User: What is the starting design, and how does it sit?

The target is a DUF4160 domain-containing protein from Gemmatimonadota, possibly just one domain of it: MAVWKQIIAGCEVKIHNVDHRPPHCHAVVVGRDLRIDLRTLEVLNPPPKQLPPPLLRGLAECQAELLGAWDRVKVVPSGSSPGVW

The starting nanobody, numbered sequentially along its chain: QVQLVESGGGLVQPGGSLRLSCAASGSLFILSTMGWYRQAPGKQRELVAHINSKGSTYYADSVKGRFTISRDNAKNTVYLQMNSLKPEDTAVYYCNEKVIVEDPDDPDSARPYNSWGQGTQVTVSS

Here is the predicted structure of the unmutated complex.
Amino acid sequence: MAVWKQIIAGCEVKIHNVDHRPPHCHAVVVGRDLRIDLRTLEVLNPPPKQLPPPLLRGLAECQAELLGAWDRVKVVPSGSSPGVW
Amino acid sequence: QVQLVESGGGLVQPGGSLRLSCAASGSLFILSTMGWYRQAPGKQRELVAHINSKGSTYYADSVKGRFTISRDNAKNTVYLQMNSLKPEDTAVYYCNEKVIVEDPDDPDSARPYNSWGQGTQVTVSS
């Protein structure tokens, strides 16, 4: 389940309702599920760190909204399997 | 490559005000999203506010209505006006410059680059 979900540049982007720090979103890019830091917009995992420019620009345009949505996440300790709750 | 120089920190009583400044070197400032982060002892660094190249702003809930971020592109400088300061605002405040850089050799690749200042101490204590 997600507190926030949209298609950006053809990629599904969402913020899970239960997840662990740091603040991040999940983006599906060519079948890869990427975790992207909401403060820096860097790919946390998996590599590579590069993103398609339209996706990165779209994330940047929505950054304030994404960070606001993270405030609704139930944050759990690392090592849990947060995904959906 | 980019140098960020923060100033304006100090000791202030609760209810007081401070204005932080961050001067950026380099020609990419006008394309950047500038931000202020803070880190209190024993805590993780957190975003306080940011302002993109178009002037759109974001504030953490804990500072909304009290803090104002602004930018002066002619001076390559970002500001944080902090009013109604509280003891929980005590932290080292860091300036951040984020620029999206596209790979000149691969039009389908880009990544963000983040630069950080050295930080300025803000202490709110009676």
């Amino acid at each position: 389940m997600a507190v926030w979900k949209q298609i950006i540049a053809g990629c599904e982007v969402k913020i899970h309702n239960v997840d662990h720090r740091p603040p991040h979103c999940h983006a599906v890019v060519v079948g890869r599920d990427l975790r992207i830091d909401l403060r820096t917009l860097e790919v946390l995992n998996p590599p590579p760190k590069q993103l398609p420019p339209p996706l990165l620009r779209g994330l940047a345009e929505c950054q304030a909204e994404l960070l606001g949505a993270w405030d609704r996440v139930k944050v759990v300790p690392s090592g849990s399997s947060p995904g959906v709750w | 490559q980019v140098q960020l120089v923060e100033s304006g920190g100090g000791l202030v009583q609760p209810g007081g005000s401070l204005r932080l400044s961050c001067a950026a070197s380099g020609s990419l400032f006008i394309l950047s999203t500038m931000g202020w982060y803070r880190q209190a002892p024993g805590k993780q660094r957190e975003l306080v506010a940011h302002i993109n190249s178009k002037g759109s702003t974001y504030y953490a809930d804990s500072v909304k209505g009290r803090f104002t971020i602004s930018r002066d592109n002619a001076k390559n400088t970002v500001y944080l006006q902090m009013n109604s300061l509280k003891p929980e605002d005590t932290a080292v405040y860091y300036c951040n410059e984020k620029v999206i850089v596209e790979d000149p050799d691969d039009p389908d690749s880009a990544r963000p680059y983040n630069s950080w200042g050295q930080g300025t101490q803000v202490t709110v204590s009676s």

Model: All structures and binding outcomes here are computational estimates, and none has been measured. CDR3 makes most of the contacts: binder Ile100 and Glu102 meet the target helix around Arg57, while Ala110, Pro112 and Asn114 lie against neighbouring loops. Binder Leu47 and Tyr58 rest on target Leu67 and Ala64. Each mutant is built from the best design so far, the incumbent, and compared with it.

User: In CDR3, Ser109 touches target Gln50, and Pro112 touches target Leu41, Glu42 and Leu56. Do isoleucine in place of Ser109 and phenylalanine in place of Pro112 leave binding unchanged?

Model: No, predicted binding goes down, and no reliable pose emerges. Phenylalanine may be too large for proline's niche, though either substitution could be responsible.

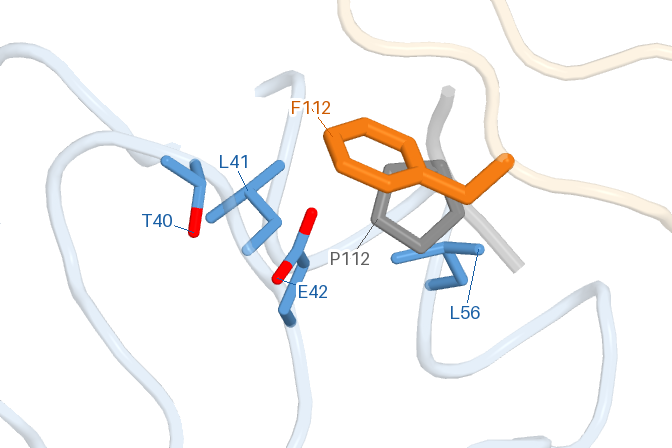
Phenylalanine in place of Pro112, overlaid on the earlier pose near Leu41, Glu42 and Leu56, with the old side chain gray, the new orange and target residues blue. In every panel, a dashed line is a polar contact in that particular model; the text counts only contacts that most of the models share.

User: Asn114 in CDR3 rests on target Thr40. Claim: glycine in place of Asn114 makes a better binder. Agree or disagree?

Model: Disagree; it is predicted to bind far worse, with no dependable pose. Glycine probably gives up the Thr40 contact and loosens the loop.

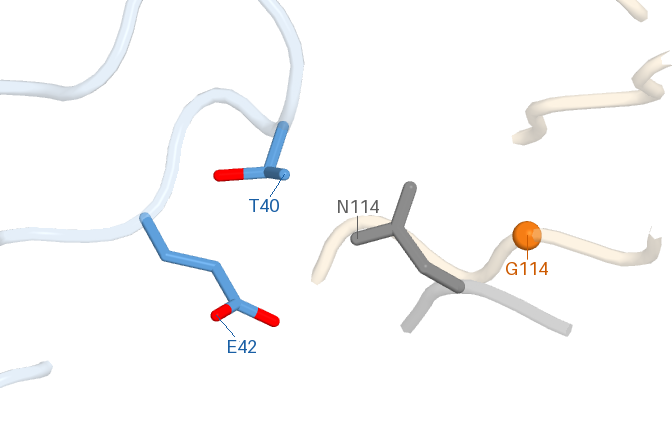
Glycine in place of Asn114, near target Thr40 and Glu42.

User: Ala110 in CDR3 hydrogen-bonds backbone to backbone with target Leu51 and touches Pro53. Does phenylalanine in place of Ala110 make the association less stable?

Model: Yes, far less stable in the model, and the pose becomes uncertain. A large ring may keep the backbones apart.

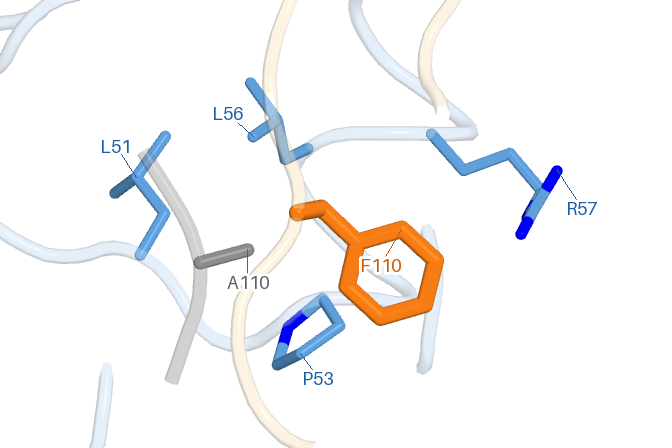
Phenylalanine in place of Ala110, near target Leu51 and Pro53.

User: His50 in CDR2 only grazes target Gln63. Does methionine in place of His50 leave binding unchanged?

Model: No, predicted binding rises sharply, and this mutant becomes the incumbent. Met50 lies against target Arg39, Gln63 and Leu67, where its flexible, nonpolar chain plausibly fills space that histidine cannot. Binder Lys54 also gains a salt bridge to target Glu61, and binder Arg111 reaches target Gln50.

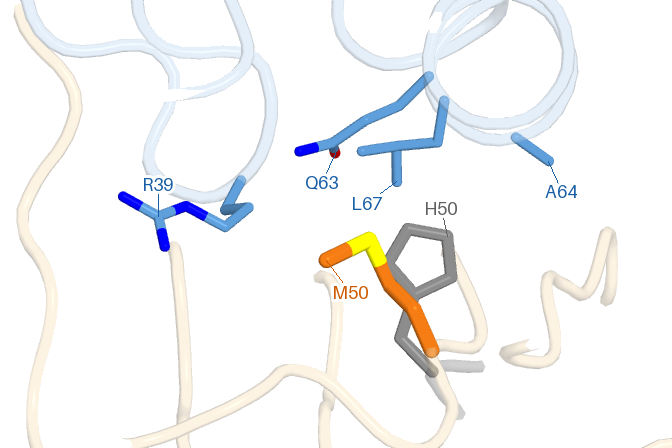
Methionine in place of His50, near target Arg39, Gln63 and Leu67.

User: Lys54 in CDR2 has that salt bridge, while Asp108 in CDR3 skims target Leu51, Pro52 and Pro53. Claim: asparagine in place of Lys54 with isoleucine in place of Asp108 binds better. Agree?

Model: Disagree; predicted binding is far worse, without a trustworthy pose. Asparagine cannot form a salt bridge, and isoleucine might disturb the CDR3 loop, but their effects cannot be separated.

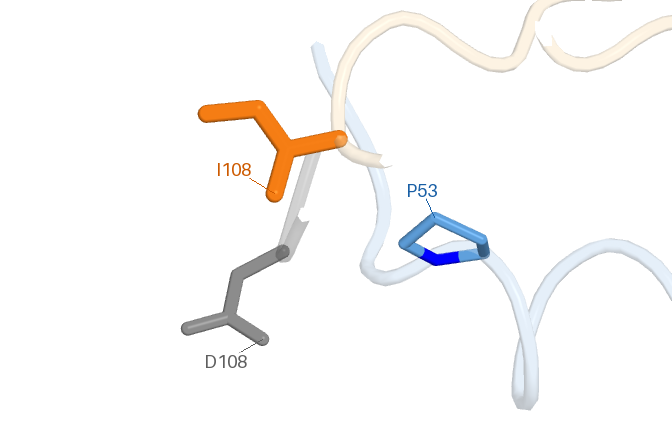
Isoleucine in place of Asp108, near target Pro53.

User: Arg111 in CDR3 touches target Lys49 and Gln50, and Pro112 keeps its contacts. Do lysine in place of Arg111 and serine in place of Pro112 destabilize the association?

Model: Yes, the computed association is much weaker, with no clear pose. Lysine preserves the charge, so losing proline's rigid, nonpolar ring is the likelier cause, though unproven.

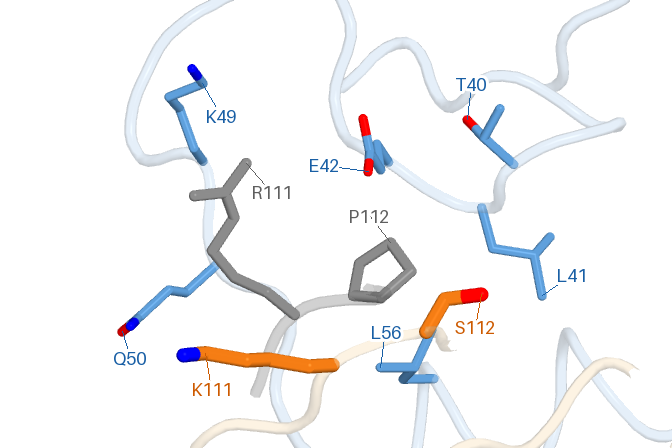
Lysine in place of Arg111 and serine in place of Pro112, near target Leu41, Lys49, Gln50 and Leu56.

User: Lys54 pairs with target Glu61, and Asn114 now hydrogen-bonds to target Glu42 and the Thr40 backbone. Do arginine in place of Lys54 and histidine in place of Asn114 leave binding unchanged?

Model: No, predicted binding goes up, and both carry forward. Arg54 keeps the salt bridge, and His114 keeps the Thr40 bond and packing. The Glu42 bond goes, as does a contact between binder Lys98 and Thr40, so the contacts do not explain the gain.

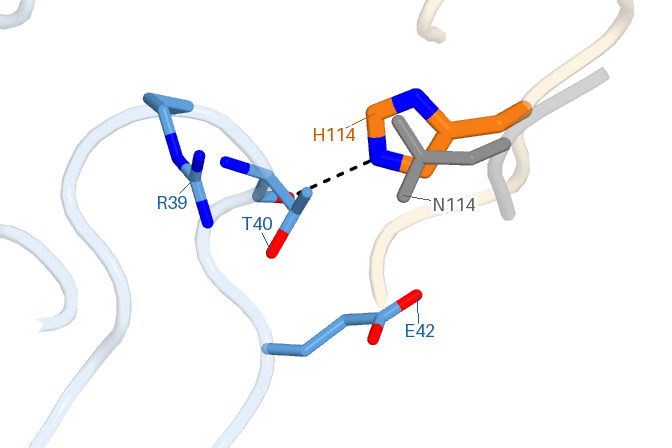
Histidine in place of Asn114, near target Thr40 and Glu42.

User: Met50 now leans on target Gln63 and Leu67. Claim: serine in place of Met50 beats the incumbent. Agree?

Model: Disagree; it is expected to bind far worse. Ser50 makes no lasting target contact. Like histidine, it seems to lack the nonpolar reach this patch needs.

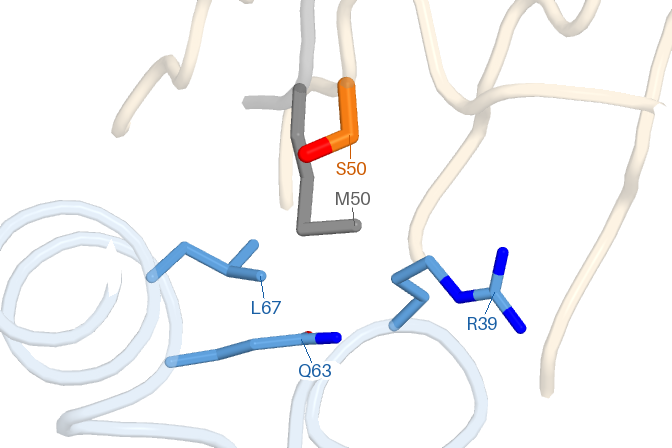
Serine in place of Met50, near target Arg39, Gln63 and Leu67.

User: Tyr58 in CDR2 covers target Ala64 and Leu67, and Pro112 still meets Leu41, Glu42 and Leu56. Do arginine in place of Tyr58 and isoleucine in place of Pro112 make the association less stable?

Model: Yes, far less stable by prediction, and no convincing pose remains. Arginine brings charge to a nonpolar patch, and isoleucine lacks proline's backbone constraint; either could be costly.

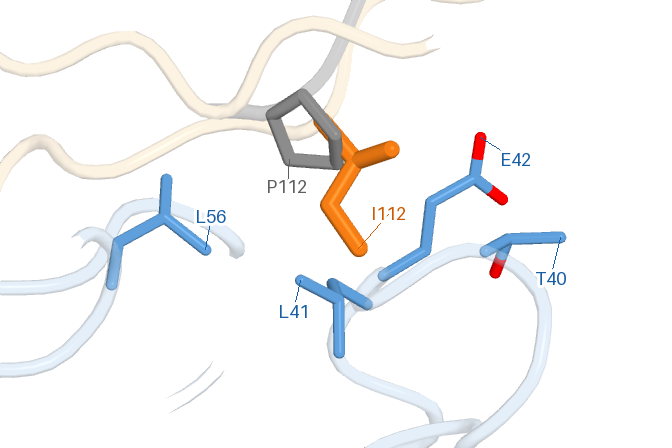
Isoleucine in place of Pro112, overlaid on the earlier pose near target Leu41, Glu42 and Leu56.

User: Arg54 pairs with target Glu61, and Pro112 sits as before. Do tyrosine in place of Arg54 and arginine in place of Pro112 leave binding unchanged?

Model: No, modelled binding drops steeply, and the pose is unresolved. A long, charged side chain probably suits the target's leucines poorly, although the change at 54 may contribute.

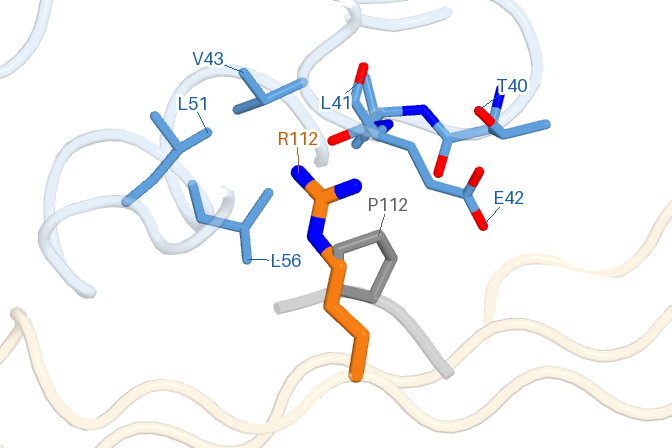
Arginine in place of Pro112, overlaid on the earlier pose near target Leu41, Glu42 and Leu56.

User: Ile30 in CDR1 has no persistent target contact. Lys98 in CDR3 touches target Leu41 and hydrogen-bonds to Gln63. Claim: serine in place of Ile30 with methionine in place of Lys98 binds better. Agree?

Model: Agree, it is predicted to bind better, and both join the incumbent. Ser30 also has no steady contact, and Met98 only brushes target Thr40, Leu41, Ala60 and Gln63. Removing a charge beside Leu41 might help, but the contacts offer no clear explanation, and neither substitution is tested alone.

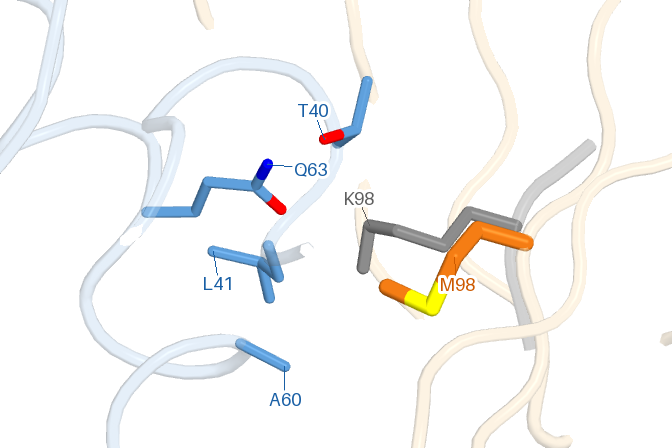
Methionine in place of Lys98, near target Thr40, Leu41, Ala60 and Gln63.

User: Ser109 touches target Gln50, and Ala110 holds its backbone bond to Leu51. Do glycine in place of Ser109 and tyrosine in place of Ala110 destabilize the association?

Model: Yes, it is predicted to be less stable. Gly109 loses Gln50, and Tyr110 touches Pro53 but loses the backbone bond. Binder Glu102 also loses its Pro53 contact and its salt bridge to Arg57, suggesting that the loop shifts.

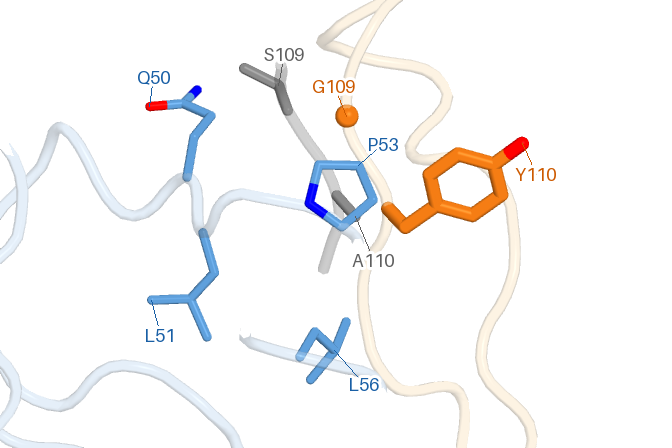
Glycine in place of Ser109 and tyrosine in place of Ala110, near target Gln50, Leu51 and Pro53.

User: Ile100 in CDR3 lies against target Leu56 and Arg57, with Pro112 also on Leu56. Do asparagine in place of Ile100 and methionine in place of Pro112 leave binding unchanged?

Model: No, computed binding goes down. Asn100 keeps only Leu56, while Met112 keeps Leu41 and Leu56 but loses Glu42. Binder Met98 settles onto Thr40 and Leu41, and His114 gains a hydrogen bond to Glu42, yet these apparently fail to offset the lost packing.

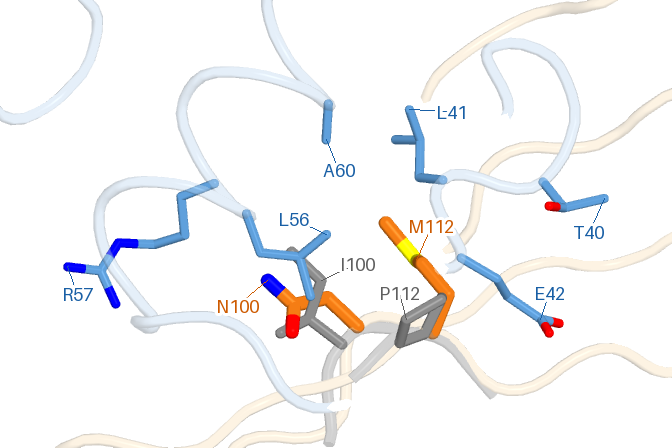
Asparagine in place of Ile100 and methionine in place of Pro112, near target Leu41, Glu42, Leu56 and Arg57.

User: Ala110 still meets target Leu51 and Pro53. Claim: on this incumbent, phenylalanine in place of Ala110 binds better. Agree?

Model: Disagree; predicted binding is far worse. Phe110 touches Pro53, but the Leu51 backbone bond disappears, along with binder Glu102's hold on Pro53 and Arg57. This matches the tyrosine mutant and points to bulk at 110 as the problem.

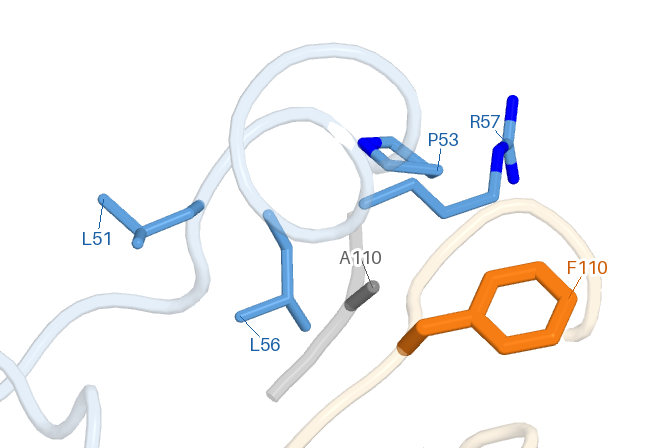
Phenylalanine in place of Ala110, near target Leu51, Pro53 and Arg57.

User: In CDR2, Arg54 now simply rests against target Glu61, and Thr57 grazes target Ala64. Do glycine in place of Arg54 and leucine in place of Thr57 make the association less stable?

Model: No, predicted stability is about the same, and the incumbent stays. Gly54 loses Glu61, and Leu57 still only grazes Ala64. The Glu61 contact looks dispensable here, which hints that the earlier losses involving position 54 owe more to the accompanying substitutions.

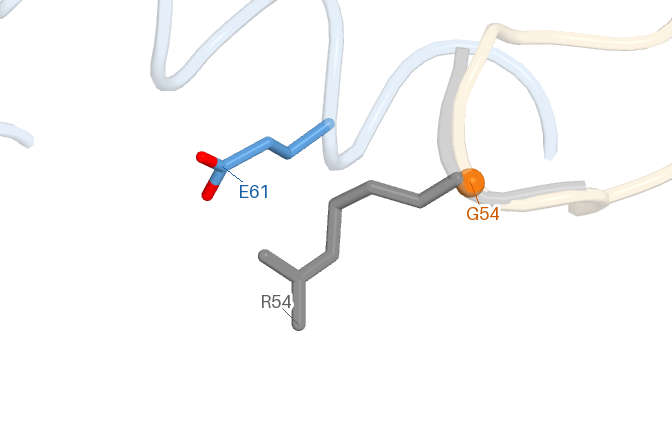
Glycine in place of Arg54, near target Glu61.

User: Does serine in place of Ala110, against target Leu51 and Pro53, leave binding unchanged?

Model: Yes, essentially unchanged in the prediction, so alanine stays. Ser110 keeps both contacts and adds a hydrogen bond to the Leu51 backbone, while binder Asn52 gains one to the Glu61 backbone. Small size seems to matter more than extra bonds.

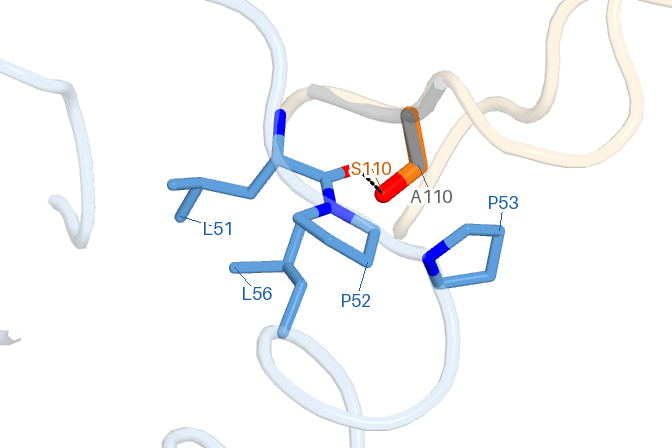
Serine in place of Ala110, near target Leu51 and Pro53.

User: Ser109 touches target Gln50. Claim: phenylalanine in place of Ser109 binds better. Agree?

Model: Disagree; it is predicted to be about equal, so serine stays. Phe109 also rests on Gln50, while binder Asp103 gains a hydrogen bond to Gln50 and Asn52 one to the Glu61 backbone. Position 109 apparently has room for bulk.

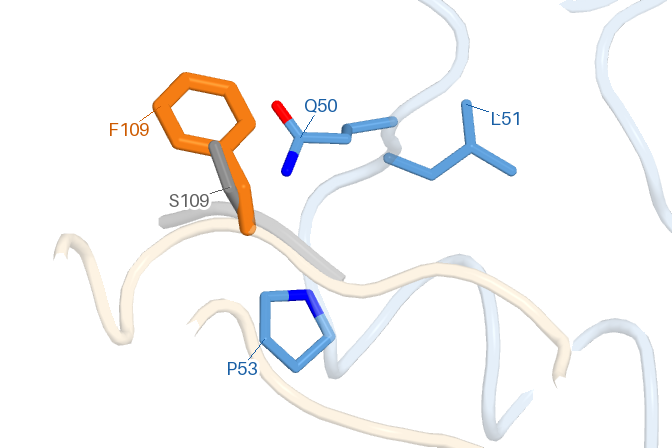
Phenylalanine in place of Ser109, near target Gln50, Leu51 and Pro53.

User: Which design is best overall?

Model: The incumbent carrying Ser30, Met50, Arg54, Met98 and His114 has a confidently modelled interface and is predicted to bind far better than the start: QVQLVESGGGLVQPGGSLRLSCAASGSLFSLSTMGWYRQAPGKQRELVAMINSRGSTYYADSVKGRFTISRDNAKNTVYLQMNSLKPEDTAVYYCNEMVIVEDPDDPDSARPYHSWGQGTQVTVSS

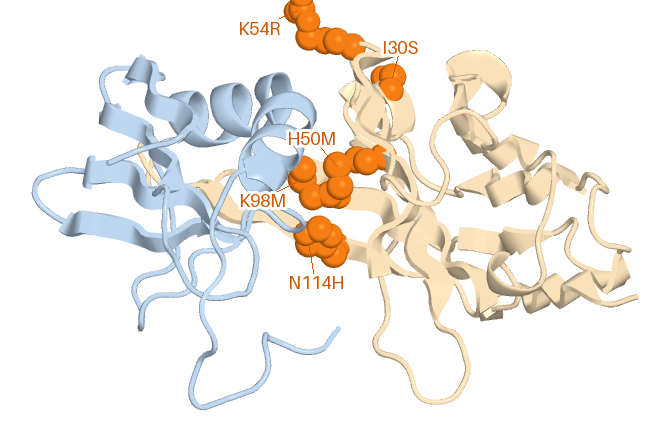
The final complex, with the target pale blue, the binder pale orange and side chains that differ from the start as orange spheres.

User: What does this target want from a binder?

Model: The predictions favor nonpolar cover over the target helix at Gln63, Ala64 and Leu67. Methionine at binder position 50 gives the clearest gain, flanked by Leu47 and Tyr58.

In CDR3, they favor alanine or serine at 110, preserving the backbone bond to target Leu51 and Glu102's salt bridge to target Arg57. Position 114 suits a side chain that hydrogen-bonds to the Thr40 backbone, such as histidine or asparagine. Ile100 and Pro112 are worth keeping against target Leu56: every mutant replacing either fares worse, though always with a second substitution present.

Binder positions 54 and 109 look more forgiving. Binder Asp61 sits near target Asp71, a possible repulsion that remains untested. The predictions argue against aromatic rings at 110, glycine at 114 and a short polar side chain at 50.